Target, the VIP2 protein from Plotvirus (possibly a single domain of it): MTGPTESRSANRTEIKGKSSDDVDTAIDDLKAAQDSNKSDAKAKVALERIRHYDSPTDFKPPRSAQDHKRQSLASYRDVSSAINGSLRSGENISRNAWKRGVVEDLDSMISESTLKRPITVRRFIGQSAGGSGIRGDYARVKKQLESGTFKDKGFMSTEAVTPGYSVGQMGRLWSDRGKPGENDFVLEMDLPKGFNALDLRMEDLNDNHLSEILLPRNTEWEVTGTRTEDGITVYKLRPSTKPTYDEVPSKRRKKS

Starting nanobody (VHH): AVQLQASGGGFVQPGGSLRLSCAASGFTSSILAMGWFRQAPGKEREFVSAIMWIGGYTRYADSVKGRFTISRDNSKNTVYLQMNSLRAEDTATYYCAAEIWRNGGGGSEYDYWGQGTQVTVSS

Folding the sequences together gives this model.
């Protein structure tokens, strides 16, 4: 066997010590809980503690459960695929009051939140996870990346890069049954200081979703490099322009 | 077969209250959201309220905020609309609607509609 994957695995510099083992243990515990249809909350809390990072923004969600912006954040975290599916497919959501409301609130909060420092974030893209005949996200995303640029019409949920949390561990966490497919890949995005993004923390929202850095919709990216790490292809991206929010199609609003 | 059965309409005096119900049956896909719409004669159908099946998050039209409350009972697959402080302009046929989960996102409008129930507010 002469493949780069075997050589790369043997030559990979492990994140030092106990931290990397602790991430593997937390991922194992999470997958075991999910496989057994048991609560994964303890495992997620363990991952949050290990993957801790200082917030790159001043954003805090509204505290009141009755605040419509807080409700929009919670809605997105619970059903992001429904929101982003509509946006990425180009469906007109102007007559769907709850989707429109969520998108408007997210756009507003993102536009008011900027990074205090540059950060690097990652998103795992699995081929099998996007198998819906309606979406085509995997094939479209892959084709754009190979052409050198990529535009995401949806809000992208990403993870901050932290010490002791490798591309391979990310692949185990987000792939089906902890086994990344041969054609799965990771987007790695360098975000400059001043970039608009939300830091959504499990503890701030008091929900059972891992913390994320939420990126604005309609962000355009330039591919600056490609590598293989832990047997997974990684596309290196940087924003090619500042995000421009399209107005939500809403000119036929039903109102009092 | 998918069915949304709306009920609870009736005749009521201004300032009165009614509670609408919409029972959902026959779904093979998970419900994403359910909502209430209304249409008065000669007018376009308008959004009234919606509730997300997961998390129970709610939306209201400005014209009904503070007077109407949407809720659900998961054990009965039923959504409710409590209508208080009713006004003549609330007179309409009220329709319930459901949006289902679709892999990769949903449509831009609700997928299934009930037959409607009449609400008449008159002195």

The site is largely helical. One stretch of the target presents Gln71, Ser72, Ala74, Ser75, Asp78 and Val79, and another presents Ala97, Trp98 and Lys99, with the loop from Glu91 to Asn96 alongside. The nanobody's CDR1 and CDR2 cover target Val79 and Trp98, while CDR3 reaches the loop and Lys99. Residues are numbered sequentially along each chain, not by an antibody scheme.

All structures and effects on binding here are a prediction model's presumably sensible guesses, and none has been measured. Each variant is built on the current lead, initially the starting nanobody, and all mutations are in the binder.

## Variant 1: Thr58Ser and Asn103Ser

Thr58 in CDR2 grazes target Gln71, and Asn103 in CDR3 lies just within reach of target Ser132 and Arg135. With serine at both positions, the nanobody is a poorer predicted binder, and the lead stays. No reliable pose emerges. Such faint contacts do not explain the loss, and neither mutation can be singled out.

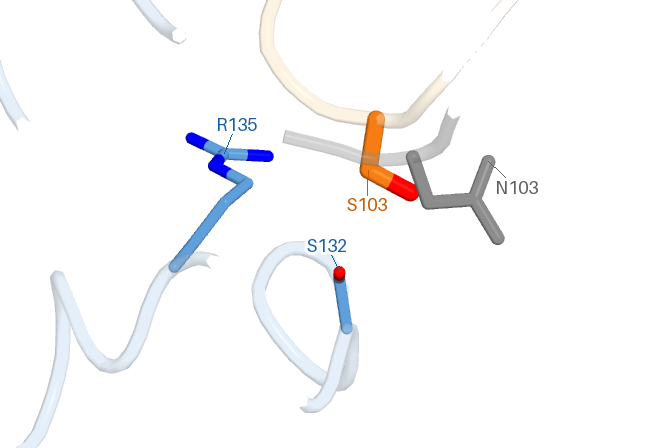
Asn103Ser overlaid on the lead's pose near target Ser132 and Arg135, with the old side chain in gray, the new one in orange and target residues in blue. Here and below, any dashes link polar atoms that lie close in one sampled model; the description keeps to bonds found in a majority of the models.

## Variant 2: Gly107His

The backbone of Gly107 in CDR3 hydrogen-bonds to target Lys99. Histidine here is computed to be unfavorable and is dropped. The variant cannot be placed with confidence, but a bulky ring may keep the backbone from approaching the lysine.

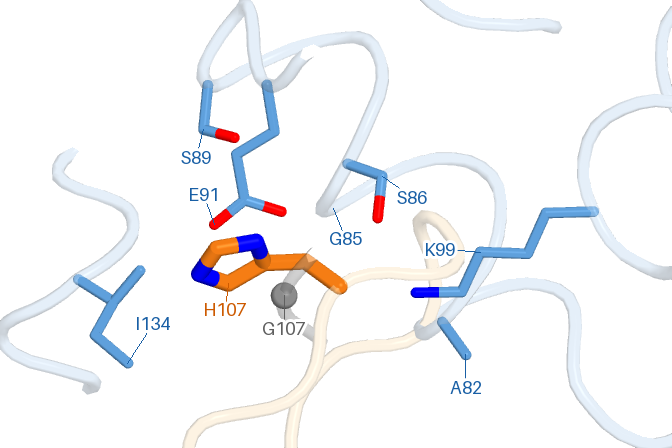
Gly107His laid onto the lead's pose, with target Ser86, Glu91 and Lys99 among the surrounding residues.

## Variant 3: Gly55Lys

Gly55 in CDR2 makes only glancing contact with target Asp78. The modelled interaction gets weaker with lysine, so glycine stays. Although lysine could in principle pair with the aspartate, no dependable pose supports this. The loop may need glycine's small size or backbone freedom.

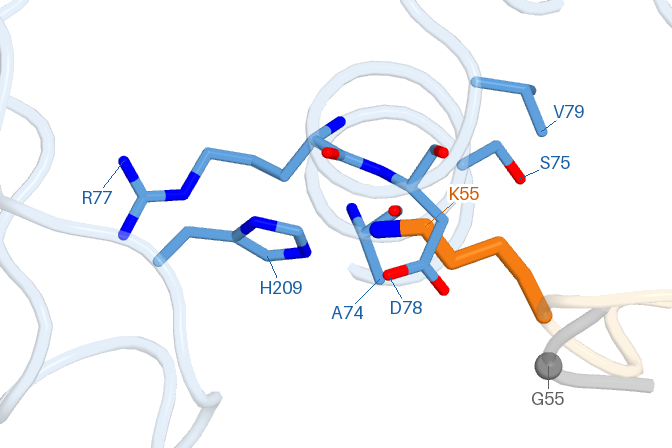
Gly55Lys superimposed on the lead's pose near target Ser75, Arg77 and Asp78.

## Variant 4: Arg59Asn

Arg59 in CDR2 hydrogen-bonds to target Ser72 and rests against Trp98. Asparagine makes a poorer predicted binder and is not kept. Its contacts are uncertain, but it is probably too short to serve both target residues as arginine does.

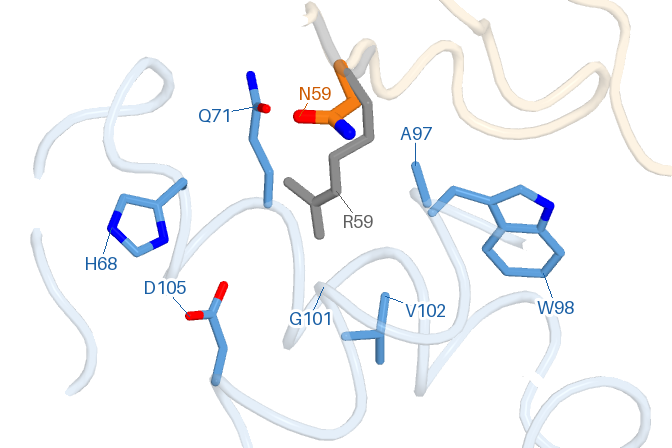
Arg59Asn placed on the lead's pose, with target Gln71, Trp98, Gly101 and Asp105.

## Variant 5: Met52Phe, Arg59Tyr and Trp101Pro

Met52 in CDR2 lies against target Val79 and Trp98, Arg59 spans target Ser72 and Trp98, and Trp101 in CDR3 covers Val79. Together the three mutations are computed to be unfavorable, leaving the lead unchanged. The binding geometry is unresolved. Rigid rings replace two flexible side chains, and proline removes a broad packing surface, so any of the three could contribute.

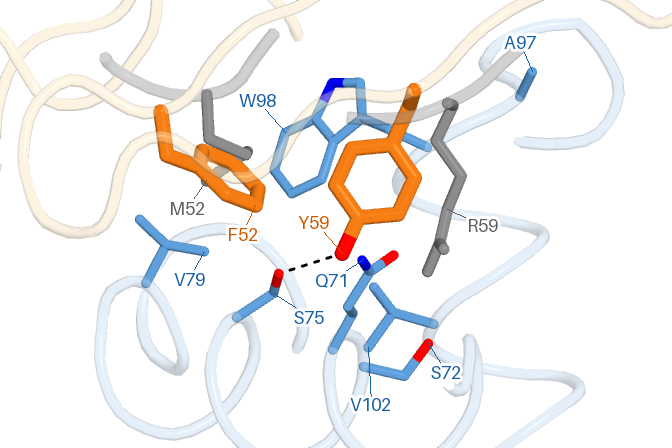
Arg59Tyr and Met52Phe with target Ser72, Ser75, Val79 and Trp98.

## Variant 6: Met52Leu

This mutation changes only Met52, on the hydrophobic patch formed by target Val79 and Trp98. The modelled interaction gets much stronger, and the variant becomes the current lead.

Leu52 keeps both contacts and adds target Ser75. Nearby, binder Arg59 gains packing against target Gly101 and a salt bridge to Asp105. Leucine is shorter than methionine, branched and less flexible. It probably fits the patch more snugly and lets CDR2 settle where the arginine can reach its acidic partner.

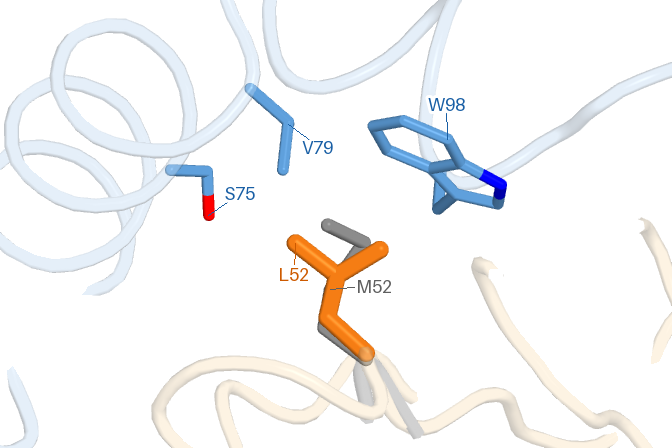
Met52Leu beside target Ser75, Val79 and Trp98.

## Variant 7: Leu52Phe

Phenylalanine replaces the leucine that sits among target Ser75, Val79 and Trp98. The result is a far poorer predicted binder, so Leu52 is retained. No convincing pose is found. Since both residues are hydrophobic, shape is the likely issue: a wide, flat ring may not fit this space.

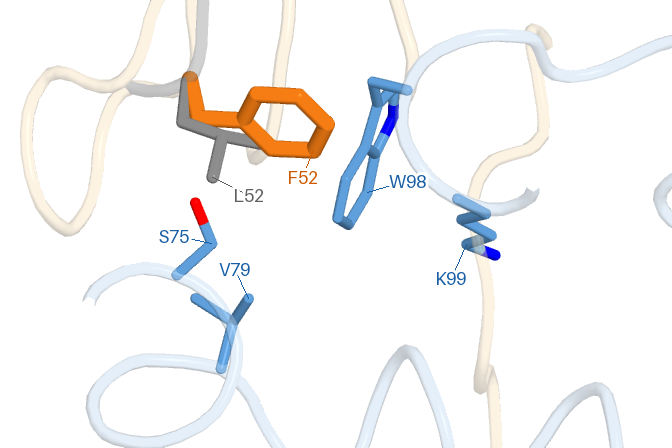
Leu52Phe overlaid on the lead's pose at target Ser75, Val79 and Trp98.

## Variant 8: Asn103Thr and Gly107Ser

In CDR3, Asn103 skims target Arg135, while Gly107 has its backbone hydrogen bond to target Lys99. Predicted binding is essentially unchanged, and the pair is not adopted.

Thr103 remains at the fringe of Arg135. Ser107 loses the Lys99 bond and only brushes target Glu91 and Asn96, while binder Trp101 gains contact with target Ala82. The gain and loss may offset each other, and a small side chain appears tolerable at 107.

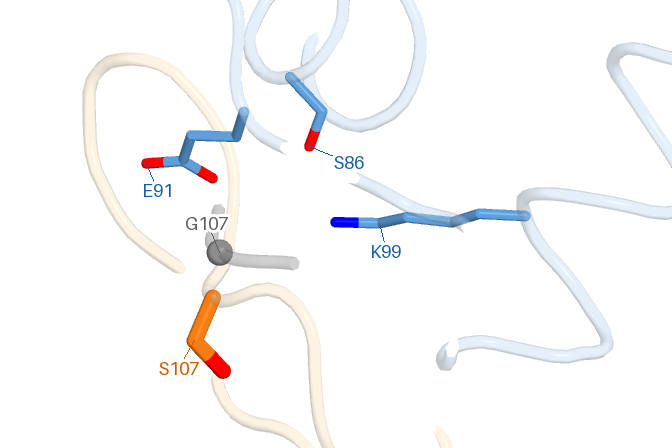
Gly107Ser with target Ser86, Glu91 and Lys99.

## Variant 9: Arg59Asn alongside Leu52

In the current lead, Arg59 hydrogen-bonds to target Ser72, lies along Trp98 and Gly101, and pairs with Asp105. In this setting asparagine is computed to be strongly unfavorable and is discarded. Asn59 holds on to Trp98 alone. A short, neutral amide cannot form the salt bridge and apparently cannot reach Ser72, which likely accounts for the loss.

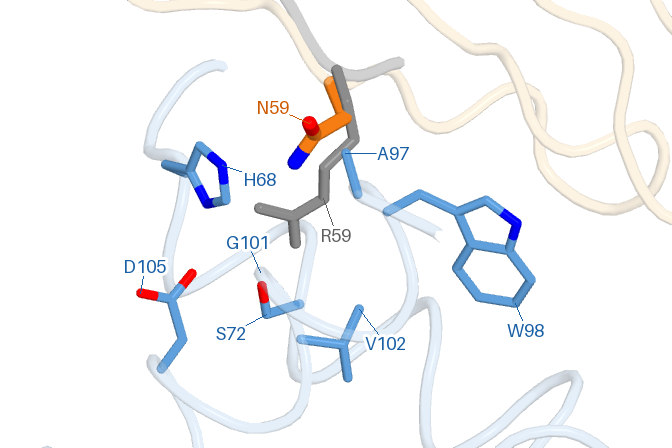
Arg59Asn with target Ser72, Trp98, Gly101 and Asp105.

## Variant 10: Glu109Arg

Glu109 in CDR3 lies against target Arg95 and forms a salt bridge with it. Reversing the charge makes the modelled interaction much weaker, and the lead keeps glutamate. There is no trustworthy pose to inspect, but the likely cause is that an attractive pair becomes two repelling positive charges.

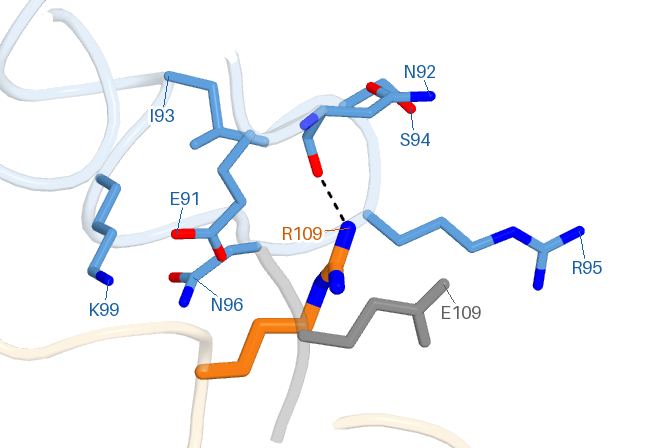
Glu109Arg near target Glu91, Arg95, Asn96 and Lys99.

## Variant 11: Arg59Leu

Leucine takes the place of the arginine linking target Ser72, Trp98, Gly101 and Asp105. This variant is a much poorer predicted binder and is set aside. Its placement is uncertain. Leucine could offer nonpolar contact to Trp98, but its side chain forms neither hydrogen bonds nor salt bridges, which suggests that packing alone is insufficient here.

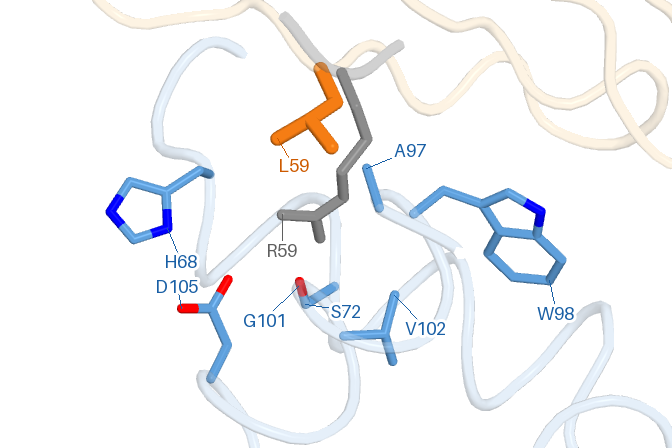
Arg59Leu among target Ser72, Trp98, Gly101 and Asp105.

## Variant 12: Leu52Met and Asn103Gly

Leu52 contacts target Ser75, Val79 and Trp98, whereas Asn103 hardly reaches target Arg135. The combination is computed to be highly unfavorable, and neither mutation is carried forward. No pose is well defined. Given variant 6, the return to methionine is the likelier cause, though added flexibility from Gly103 could also matter.

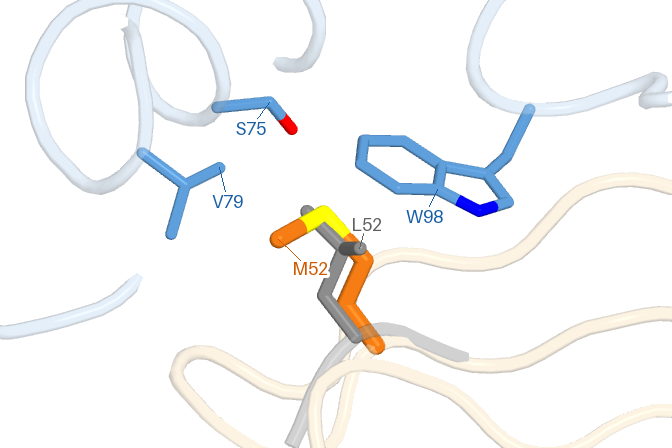
Leu52Met with target Ser75, Val79 and Trp98.

## Variant 13: Arg102Lys, Asn103Thr and Gly107Ser

All three positions are in CDR3. Arg102 has no persistent target contact, Asn103 grazes target Arg135, and the Gly107 backbone bonds to target Lys99. The variant is a better predicted binder and becomes the current lead, with all three mutations.

Neither Lys102 nor Thr103 holds a lasting contact. Ser107 gives up the Lys99 bond and lightly touches target Ser86 and Glu91, while binder Ser108 gains a backbone hydrogen bond to target Asn96. Only Arg102Lys separates this sequence from variant 8, so lysine appears to help in this background. Its own contacts do not explain why, though it may alter the loop's conformation.

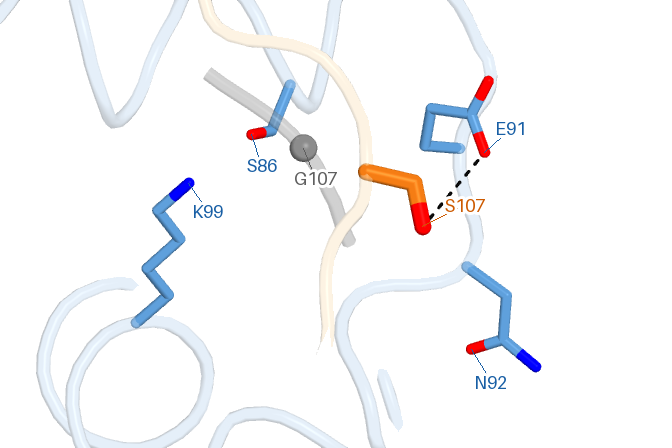
Gly107Ser near target Ser86, Glu91, Asn92 and Lys99.

## Variant 14: Ser107Gly and Glu109Asp

Ser107 is in marginal contact with target Ser86 and Glu91. Glu109 still rests on target Arg95, but lacks the salt bridge in this lead. With both mutations the modelled interaction gets stronger, and the variant takes over as the current lead.

The Gly107 backbone hydrogen-bonds to target Ser86, Glu91 and Lys99, and Asp109 both packs and forms a salt bridge with Arg95. Binder Gly106 gains a backbone bond to Lys99, while Ser108 loses its bond to target Asn96. Glycine probably lets the loop lie closer, and the shorter acid may suit that geometry, but their contributions cannot be separated.

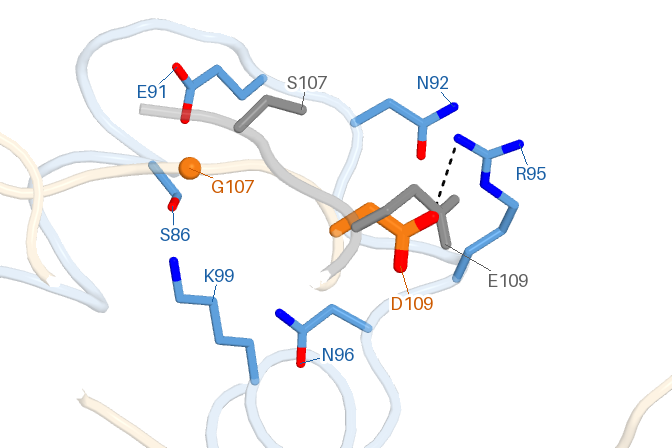
Ser107Gly and Glu109Asp with target Ser86, Glu91, Arg95 and Lys99.

## Variant 15: Tyr57Gln, Arg59Phe and Gly107Trp

Tyr57 in CDR2 covers target Ala74, Ser75 and Asp78 and hydrogen-bonds to the aspartate. Arg59 engages target Ser72, Trp98, Gly101 and Asp105, and Gly107 bonds to target Ser86, Glu91 and Lys99. Mutating all three yields a far poorer predicted binder, and the lead stands.

The nanobody shifts on the target. Gln57 keeps the Asp78 hydrogen bond but packs only against Ala74 and Ser75. Phe59 meets target Trp98 and Val102 without arginine's polar links, and Trp107 merely brushes Glu91. Binder Ala33 and Asp109 lose their packing on Trp98 and Arg95 respectively, and Gly106 loses its bond to Lys99. Bulk at 107 and lost charge at 59 are both plausible causes, but no mutation is isolated.

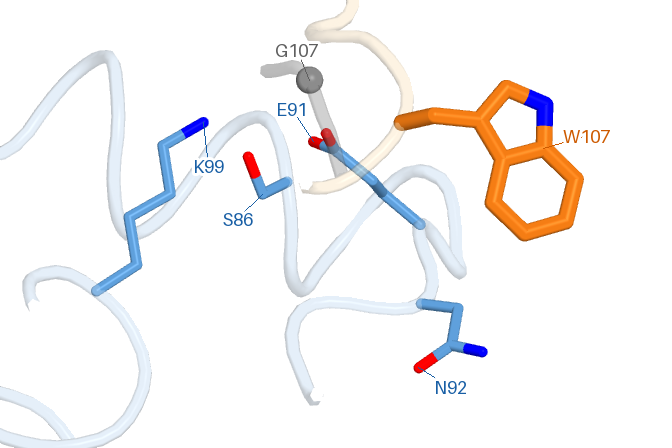
Gly107Trp beside target Ser86, Glu91, Asn92 and Lys99.

## What the predictions favor

The best design overall is variant 14: AVQLQASGGGFVQPGGSLRLSCAASGFTSSILAMGWFRQAPGKEREFVSAILWIGGYTRYADSVKGRFTISRDNSKNTVYLQMNSLRAEDTATYYCAAEIWKTGGGGSDYDYWGQGTQVTVSS

It differs from the start by Met52Leu, Arg102Lys, Asn103Thr and Glu109Asp. It is a far better predicted binder than the starting nanobody, with a confidently modelled interface.

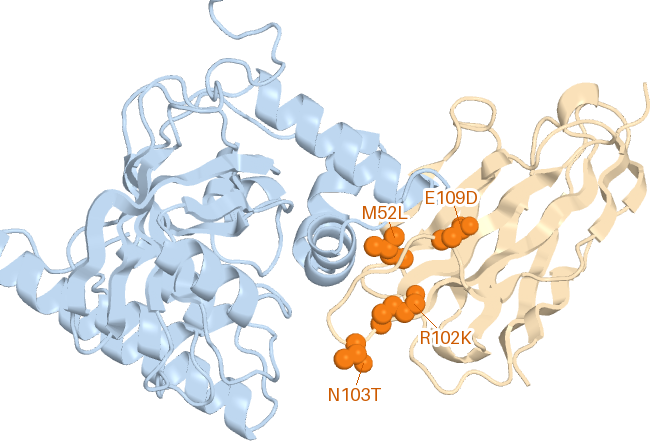
The whole final complex, with the target in pale blue, the binder in pale orange and side chains that differ from the start as orange spheres.

The predictions favor a closely fitted hydrophobic cover over target Val79 and Trp98. Leucine at binder position 52 suits it much better than methionine or phenylalanine. Binder Leu32, Ala33, Trp101 and Tyr110 complete the cover. Around it, binder Phe47 meets target Ala97, binder Ile54 and Tyr57 meet target Asp78, and binder Glu99 bonds to target Asn96, Trp98 and Lys99. None of these supporting residues is varied alone, so their roles are inferred from contacts.

Charge should be complementary on either side of this patch. Position 59 favors arginine, which is long enough to lie along target Trp98 while bonding to Ser72 and Asp105. Position 109 favors an acid facing target Arg95, aspartate in the best design. Glycines at 106 and 107 offer their backbone to target Lys99, with Gly107 also reaching Ser86 and Glu91, although serine at 107 is tolerated. Lys102 appears to help indirectly.

The changes to avoid, by these predictions, are phenylalanine or methionine at 52, short or uncharged residues at 59, lysine at 55, bulky rings at 107 and a positive charge at 109.